Side-chain edits in a minibinder against Mediator subunit 31

The target is Mediator of RNA polymerase II transcription subunit 31 from Piroplasmida, or possibly one domain of it.

Target sequence: MDDCAAVSAETDNVKTSAMIDAEHNDQMRFEAELEFVQCLGNPHYLHFLATRGYFEDRRFRAYISYLQYFRLPQYIQYVKYPYCIRILELLLDDSFVQSLSNQMAIDAIEHQLMAHWICFKHERH

Starting binder sequence: MKKEKEILKAIKYLRYVRKKFKEGKISKEKVEKIIEDLEKNIDSNSPFHILFEVEADYLRELIQ

All structures and outcomes described here are computational predictions, and none has been tested by experiment.

The first design makes the edits L51K and E61P in the starting binder, which serves as the template until a design outperforms it, and comes out behind in the prediction. In the binder's third helix, K51 trades contact with target F36 for a salt bridge to target E33, while P61 gives up target F48 and a salt bridge to target R52. Lost packing and proline's poor fit in helices are both plausible causes.

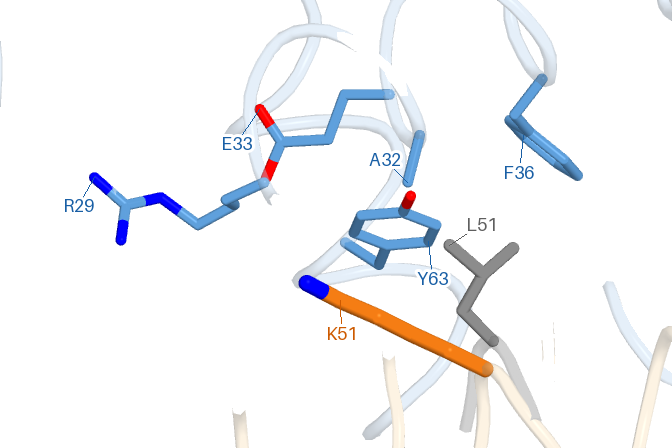
L51K near target E33, F36 and Y63, with the old side chain gray, the new one orange and target residues blue. These views use one predicted model apiece and draw its polar contacts as dashes; a bond that most other predictions lack is treated as absent in the text.

With I42V and V54I, predicted binding is essentially unchanged. Binder loop position 42 has no stable target contact in either form. I54 meets target L49, Y54 and F60 just as valine does, so this hydrophobic patch seems to accept an extra carbon.

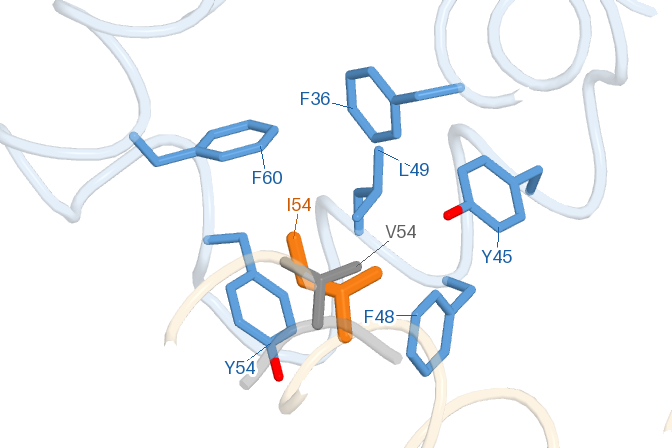
V54I among target L49, Y54 and F60.

K5T comes out level with the template. In the binder's first helix, threonine preserves the lysine's contact with target M28 and adds a hydrogen bond to target N25, without evident benefit.

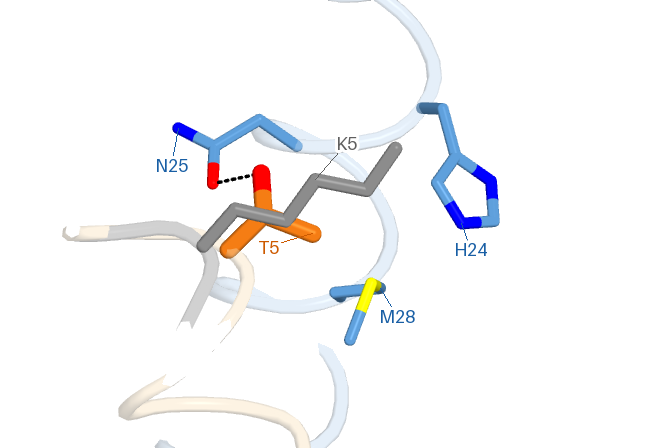
K5T beside target N25 and M28.

Combining K5T with E61H gives a better predicted binder, which becomes the template. Binder T5 again hydrogen bonds to target N25, and H61 stays against target F48 but lacks the glutamate's salt bridge to target R52. Since K5T alone is neutral, the gain appears to need E61H, by itself or together with T5, although the contacts do not show why.

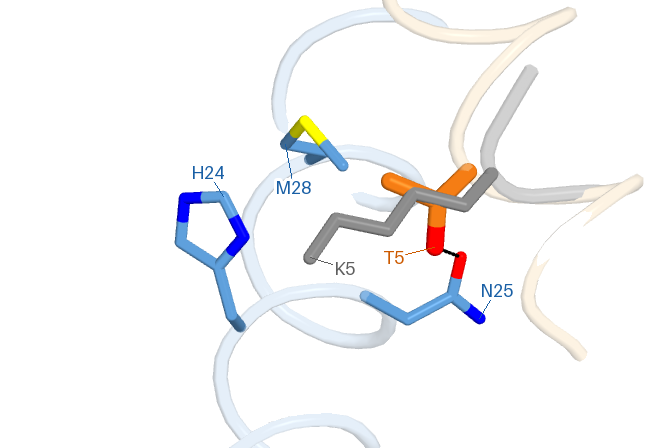
K5T with target H24, N25 and M28.

F48Y makes no appreciable difference to the prediction. Either ring at this binder loop position rests against target R29, and the added hydroxyl finds no steady partner on the target.

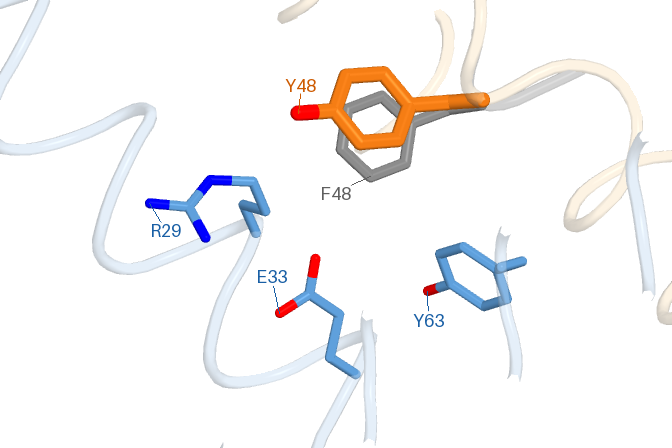
Binder F48Y near target R29, E33 and Y63.

The design carrying Y58Q is predicted to bind more weakly. Glutamine still reaches target Y45 and F48 from the third helix, but a flexible, polar amide probably covers these aromatic residues less well than a tyrosine ring does.

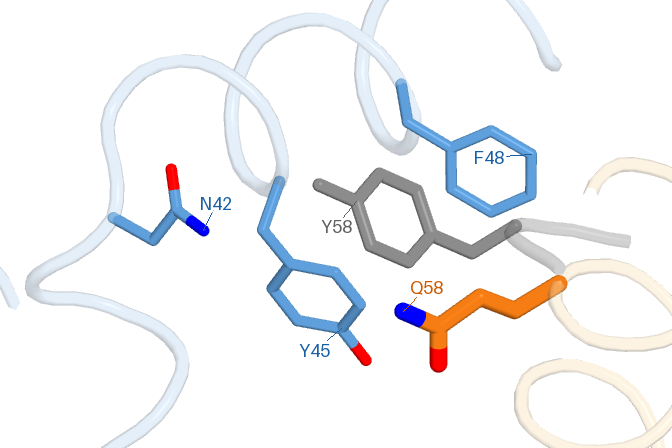
Y58Q beside target Y45 and F48.

R15D and F48W together leave predicted binding about where it was. In the first helix, aspartate loses the arginine's hydrogen bond to the backbone of target A32 and puts a negative charge near target E35. New salt bridges, from binder K12 to target E31 and from binder R18 and K19 to target E35, may compensate. Binder W48 keeps the contact with target R29.

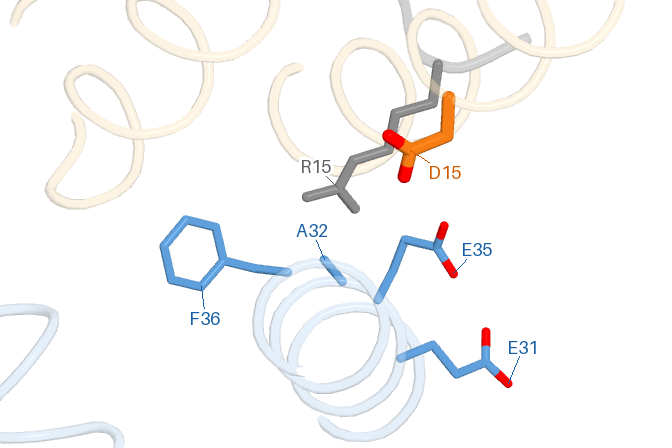
R15D near target E31, A32 and E35.

S46N is likewise neutral in the prediction. Neither serine nor asparagine makes a lasting contact with the target from this binder loop position.

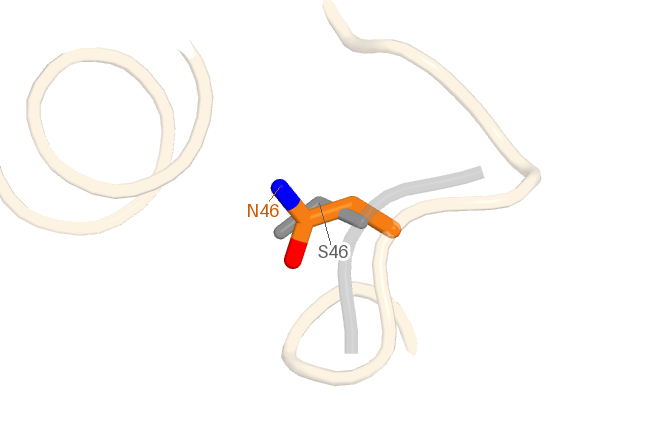
S46N, with no target residue near enough to be drawn.

The pair E53F and E55K, both in the third helix, yields a poorer predicted binder. F53 exchanges a salt bridge with target R59 for packing against target Y54, while binder position 55 only grazes the target before and after. Binder R15 also lets go of target A32, and binder I50 of target Y54. The lost salt bridge may matter, but the two edits cannot be separated.

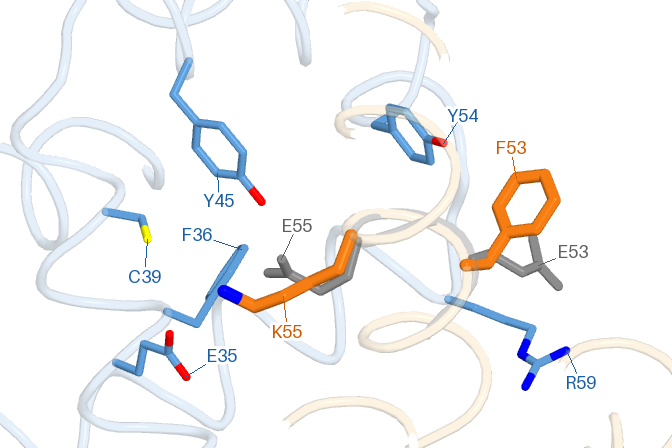
E55K and E53F with target E35, Y45, Y54 and R59.

E4I neither helps nor harms predicted binding. The glutamate, early in the first helix, forms a hydrogen bond with target N25 and a salt bridge with target R29. Isoleucine holds no steady contact, so these links seem dispensable in this template.

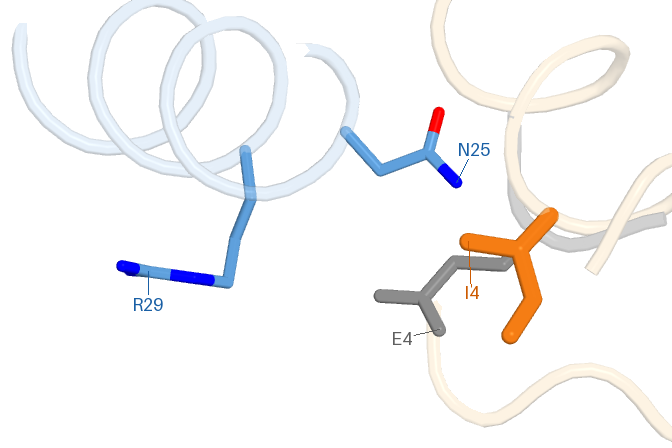
E4I near target N25 and R29.

A design with I50Y and D57W falls far behind in the prediction. In the third helix, W57 lies against target H44, Y45 and F48, abandoning the aspartate's salt bridge to target R52 and hydrogen bond to target Y54. Y50 retains the isoleucine's neighbors and adds hydrogen bonds to target D57 and the backbone of target F60. The binder shifts on the target, perhaps to accommodate the larger rings.

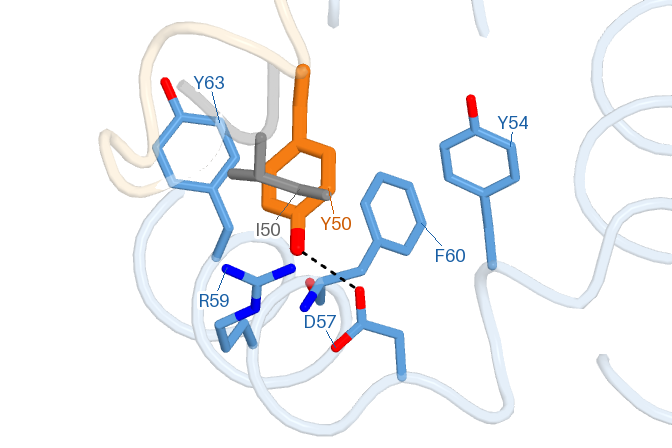
I50Y among target Y54, D57, R59, F60 and Y63.

With D57L alone, the binder is predicted to bind much more weakly. Leucine is similar to aspartate in shape and still touches target F48 and Y54, but it can neither pair with target R52 nor hydrogen bond to target Y54. The carboxylate's polar interactions therefore seem to be what makes this position valuable.

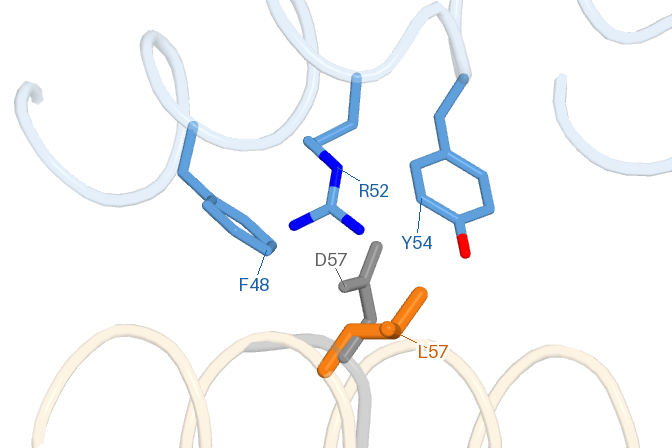
Binder D57L beside target F48, R52 and Y54.

I50Y by itself makes a far poorer predicted binder. Tyrosine gains a hydrogen bond to target D57 but leaves target Y54, and binder E53 loses its salt bridge to target R59. The site appears to suit a compact hydrophobic residue, and this edit may have contributed to the earlier result with D57W.

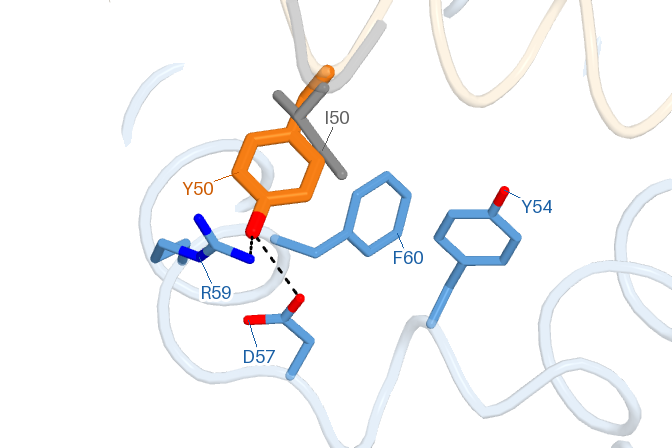
I50Y with target Y54, D57, R59 and F60.

L8M with I50E also comes out far behind in the prediction. In the first helix, methionine keeps the leucine's contacts with target M28 and R29. E50, however, loses the packing against target Y54, R59 and F60 and sits near the like-charged target D57, while the salt bridge from binder E53 again disappears. I50E is the likelier cause, though it is not tested alone.

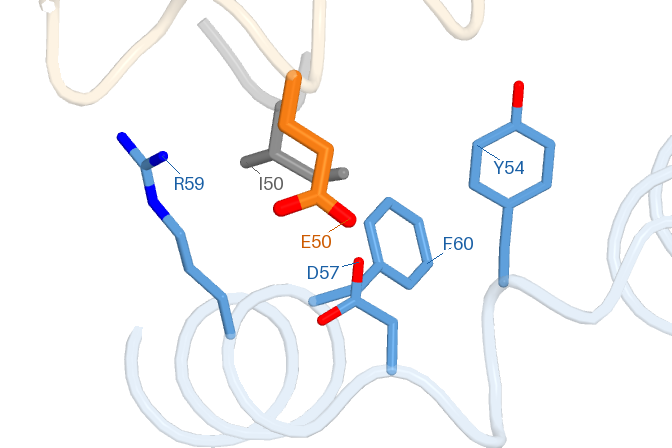
I50E near target Y54, D57, R59 and F60.

For L8Y, the prediction is on a par with the template. Tyrosine maintains the contacts with target M28 and R29 and extends to target A32, suggesting room for a ring here but little reward for one.

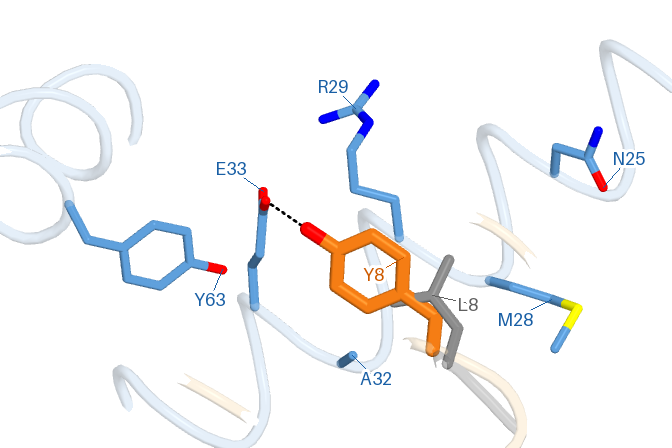
L8Y beside target M28, R29 and A32.

Introducing V54F and Y58V produces a much poorer predicted binder. In the template, binder V54 sits against target Y54 and F60, and binder Y58 against target Y45 and F48. The edited binder cannot be placed reliably, so its contacts are unknown. Crowding at position 54 and loss of the ring at 58 remain conjectures.

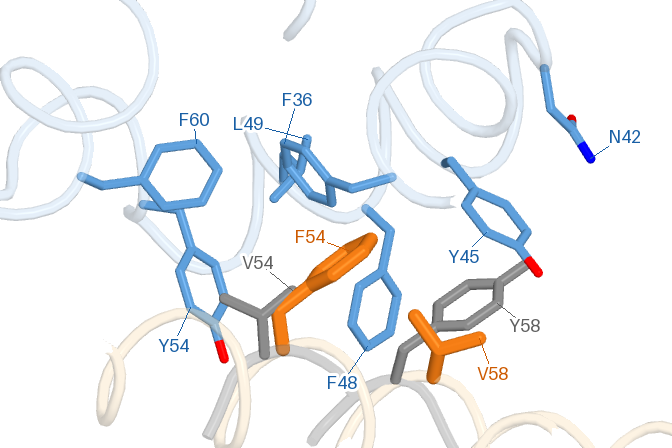
Binder V54F and Y58V with target Y45, F48, Y54 and F60.

E4Q leaves predicted binding much the same. Glutamine keeps the hydrogen bond to target N25 but not the salt bridge to target R29, and binder T5 loses its own hydrogen bond to N25. Again this template tolerates an uncharged position 4.

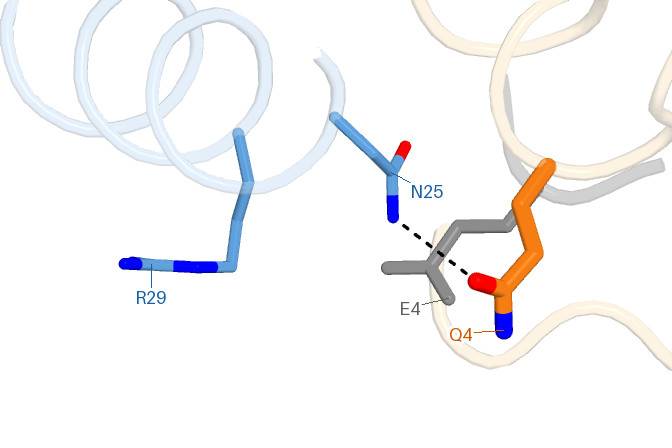
E4Q near target N25 and R29.

The P47G design is predicted to bind more tightly and becomes the template. Neither residue at this binder loop position has a stable target contact, but binder I50 moves from target Y54 to Y63, and binder L51 gains target A32. A more flexible loop may let the start of the third helix settle differently.

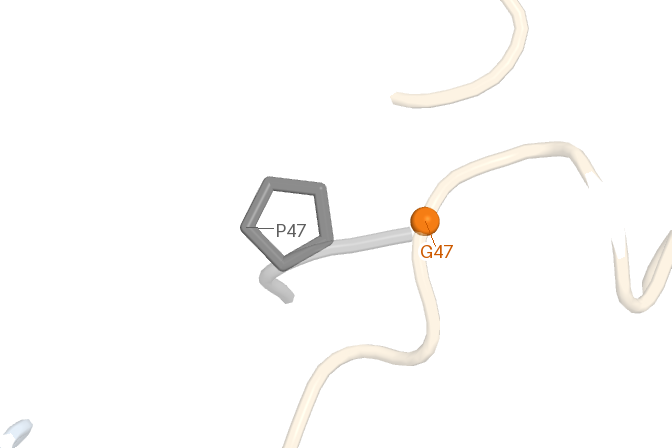
P47G, with the old binder overlaid on the new pose and no target residue close enough to be drawn.

On this template, E4L comes out behind in the prediction. Leucine only brushes target R29, losing the glutamate's salt bridge there and its hydrogen bond to target N25. Hydrogen bonds from binder T5 to target N25 (through the backbone) and from binder E55 to target Y45 also disappear. Because E4I and E4Q are neutral in the previous template, lost charge alone is an unlikely explanation, and the cost may depend on the new template or on leucine itself.

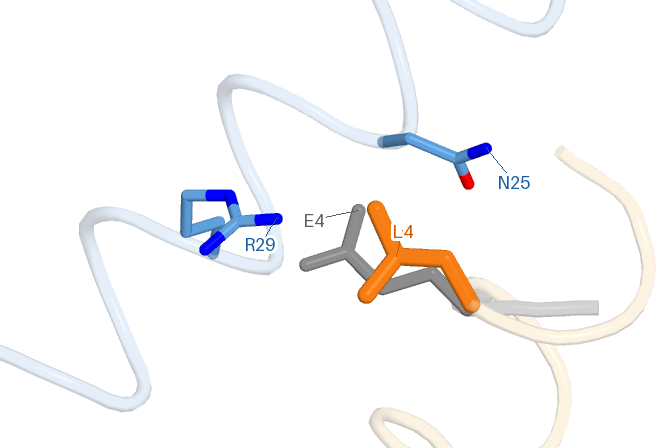
E4L near target N25 and R29.

The best design overall carries K5T, P47G and E61H. It is a far better predicted binder than the starting design, and its interface is modelled with confidence.

Final binder sequence: MKKETEILKAIKYLRYVRKKFKEGKISKEKVEKIIEDLEKNIDSNSGFHILFEVEADYLRHLIQ

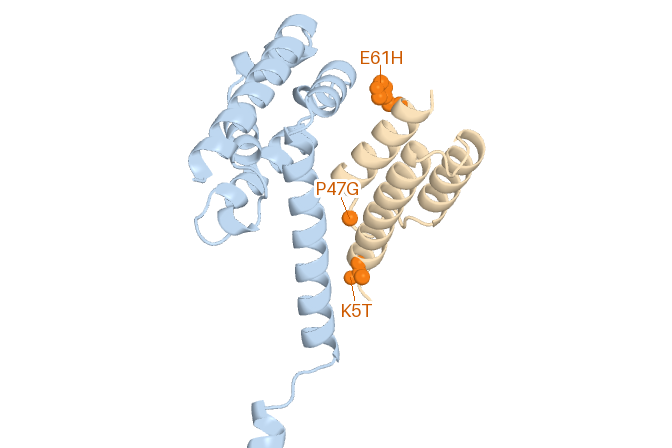
The final complex, with the target pale blue, the binder pale orange and the side chains changed by K5T, P47G and E61H as orange spheres.

Against this target, the predictions favor a third helix that fits side chains of suitable size to a largely aromatic surface. Compact hydrophobic residues suit binder position 50, against target F60 and Y63, position 51, against target F36, and position 54, against target Y54 and F60. Rings are favored along target F48, with tyrosine at binder position 58 and, alongside T5, histidine at 61. The best-supported polar anchor is binder D57, which engages target R52 and Y54. The salt bridge from binder E53 to target R59 may also help, since several poorer predicted binders lack it.

The first helix and the loop are more permissive, accepting different rings at binder position 48 and tyrosine at 8. Glycine is favored over proline at 47, and in that setting glutamate over leucine at 4. The predictions argue against tyrosine, and probably a negative charge, at binder position 50, against hydrophobic replacements at 57, and against removing the ring at 58.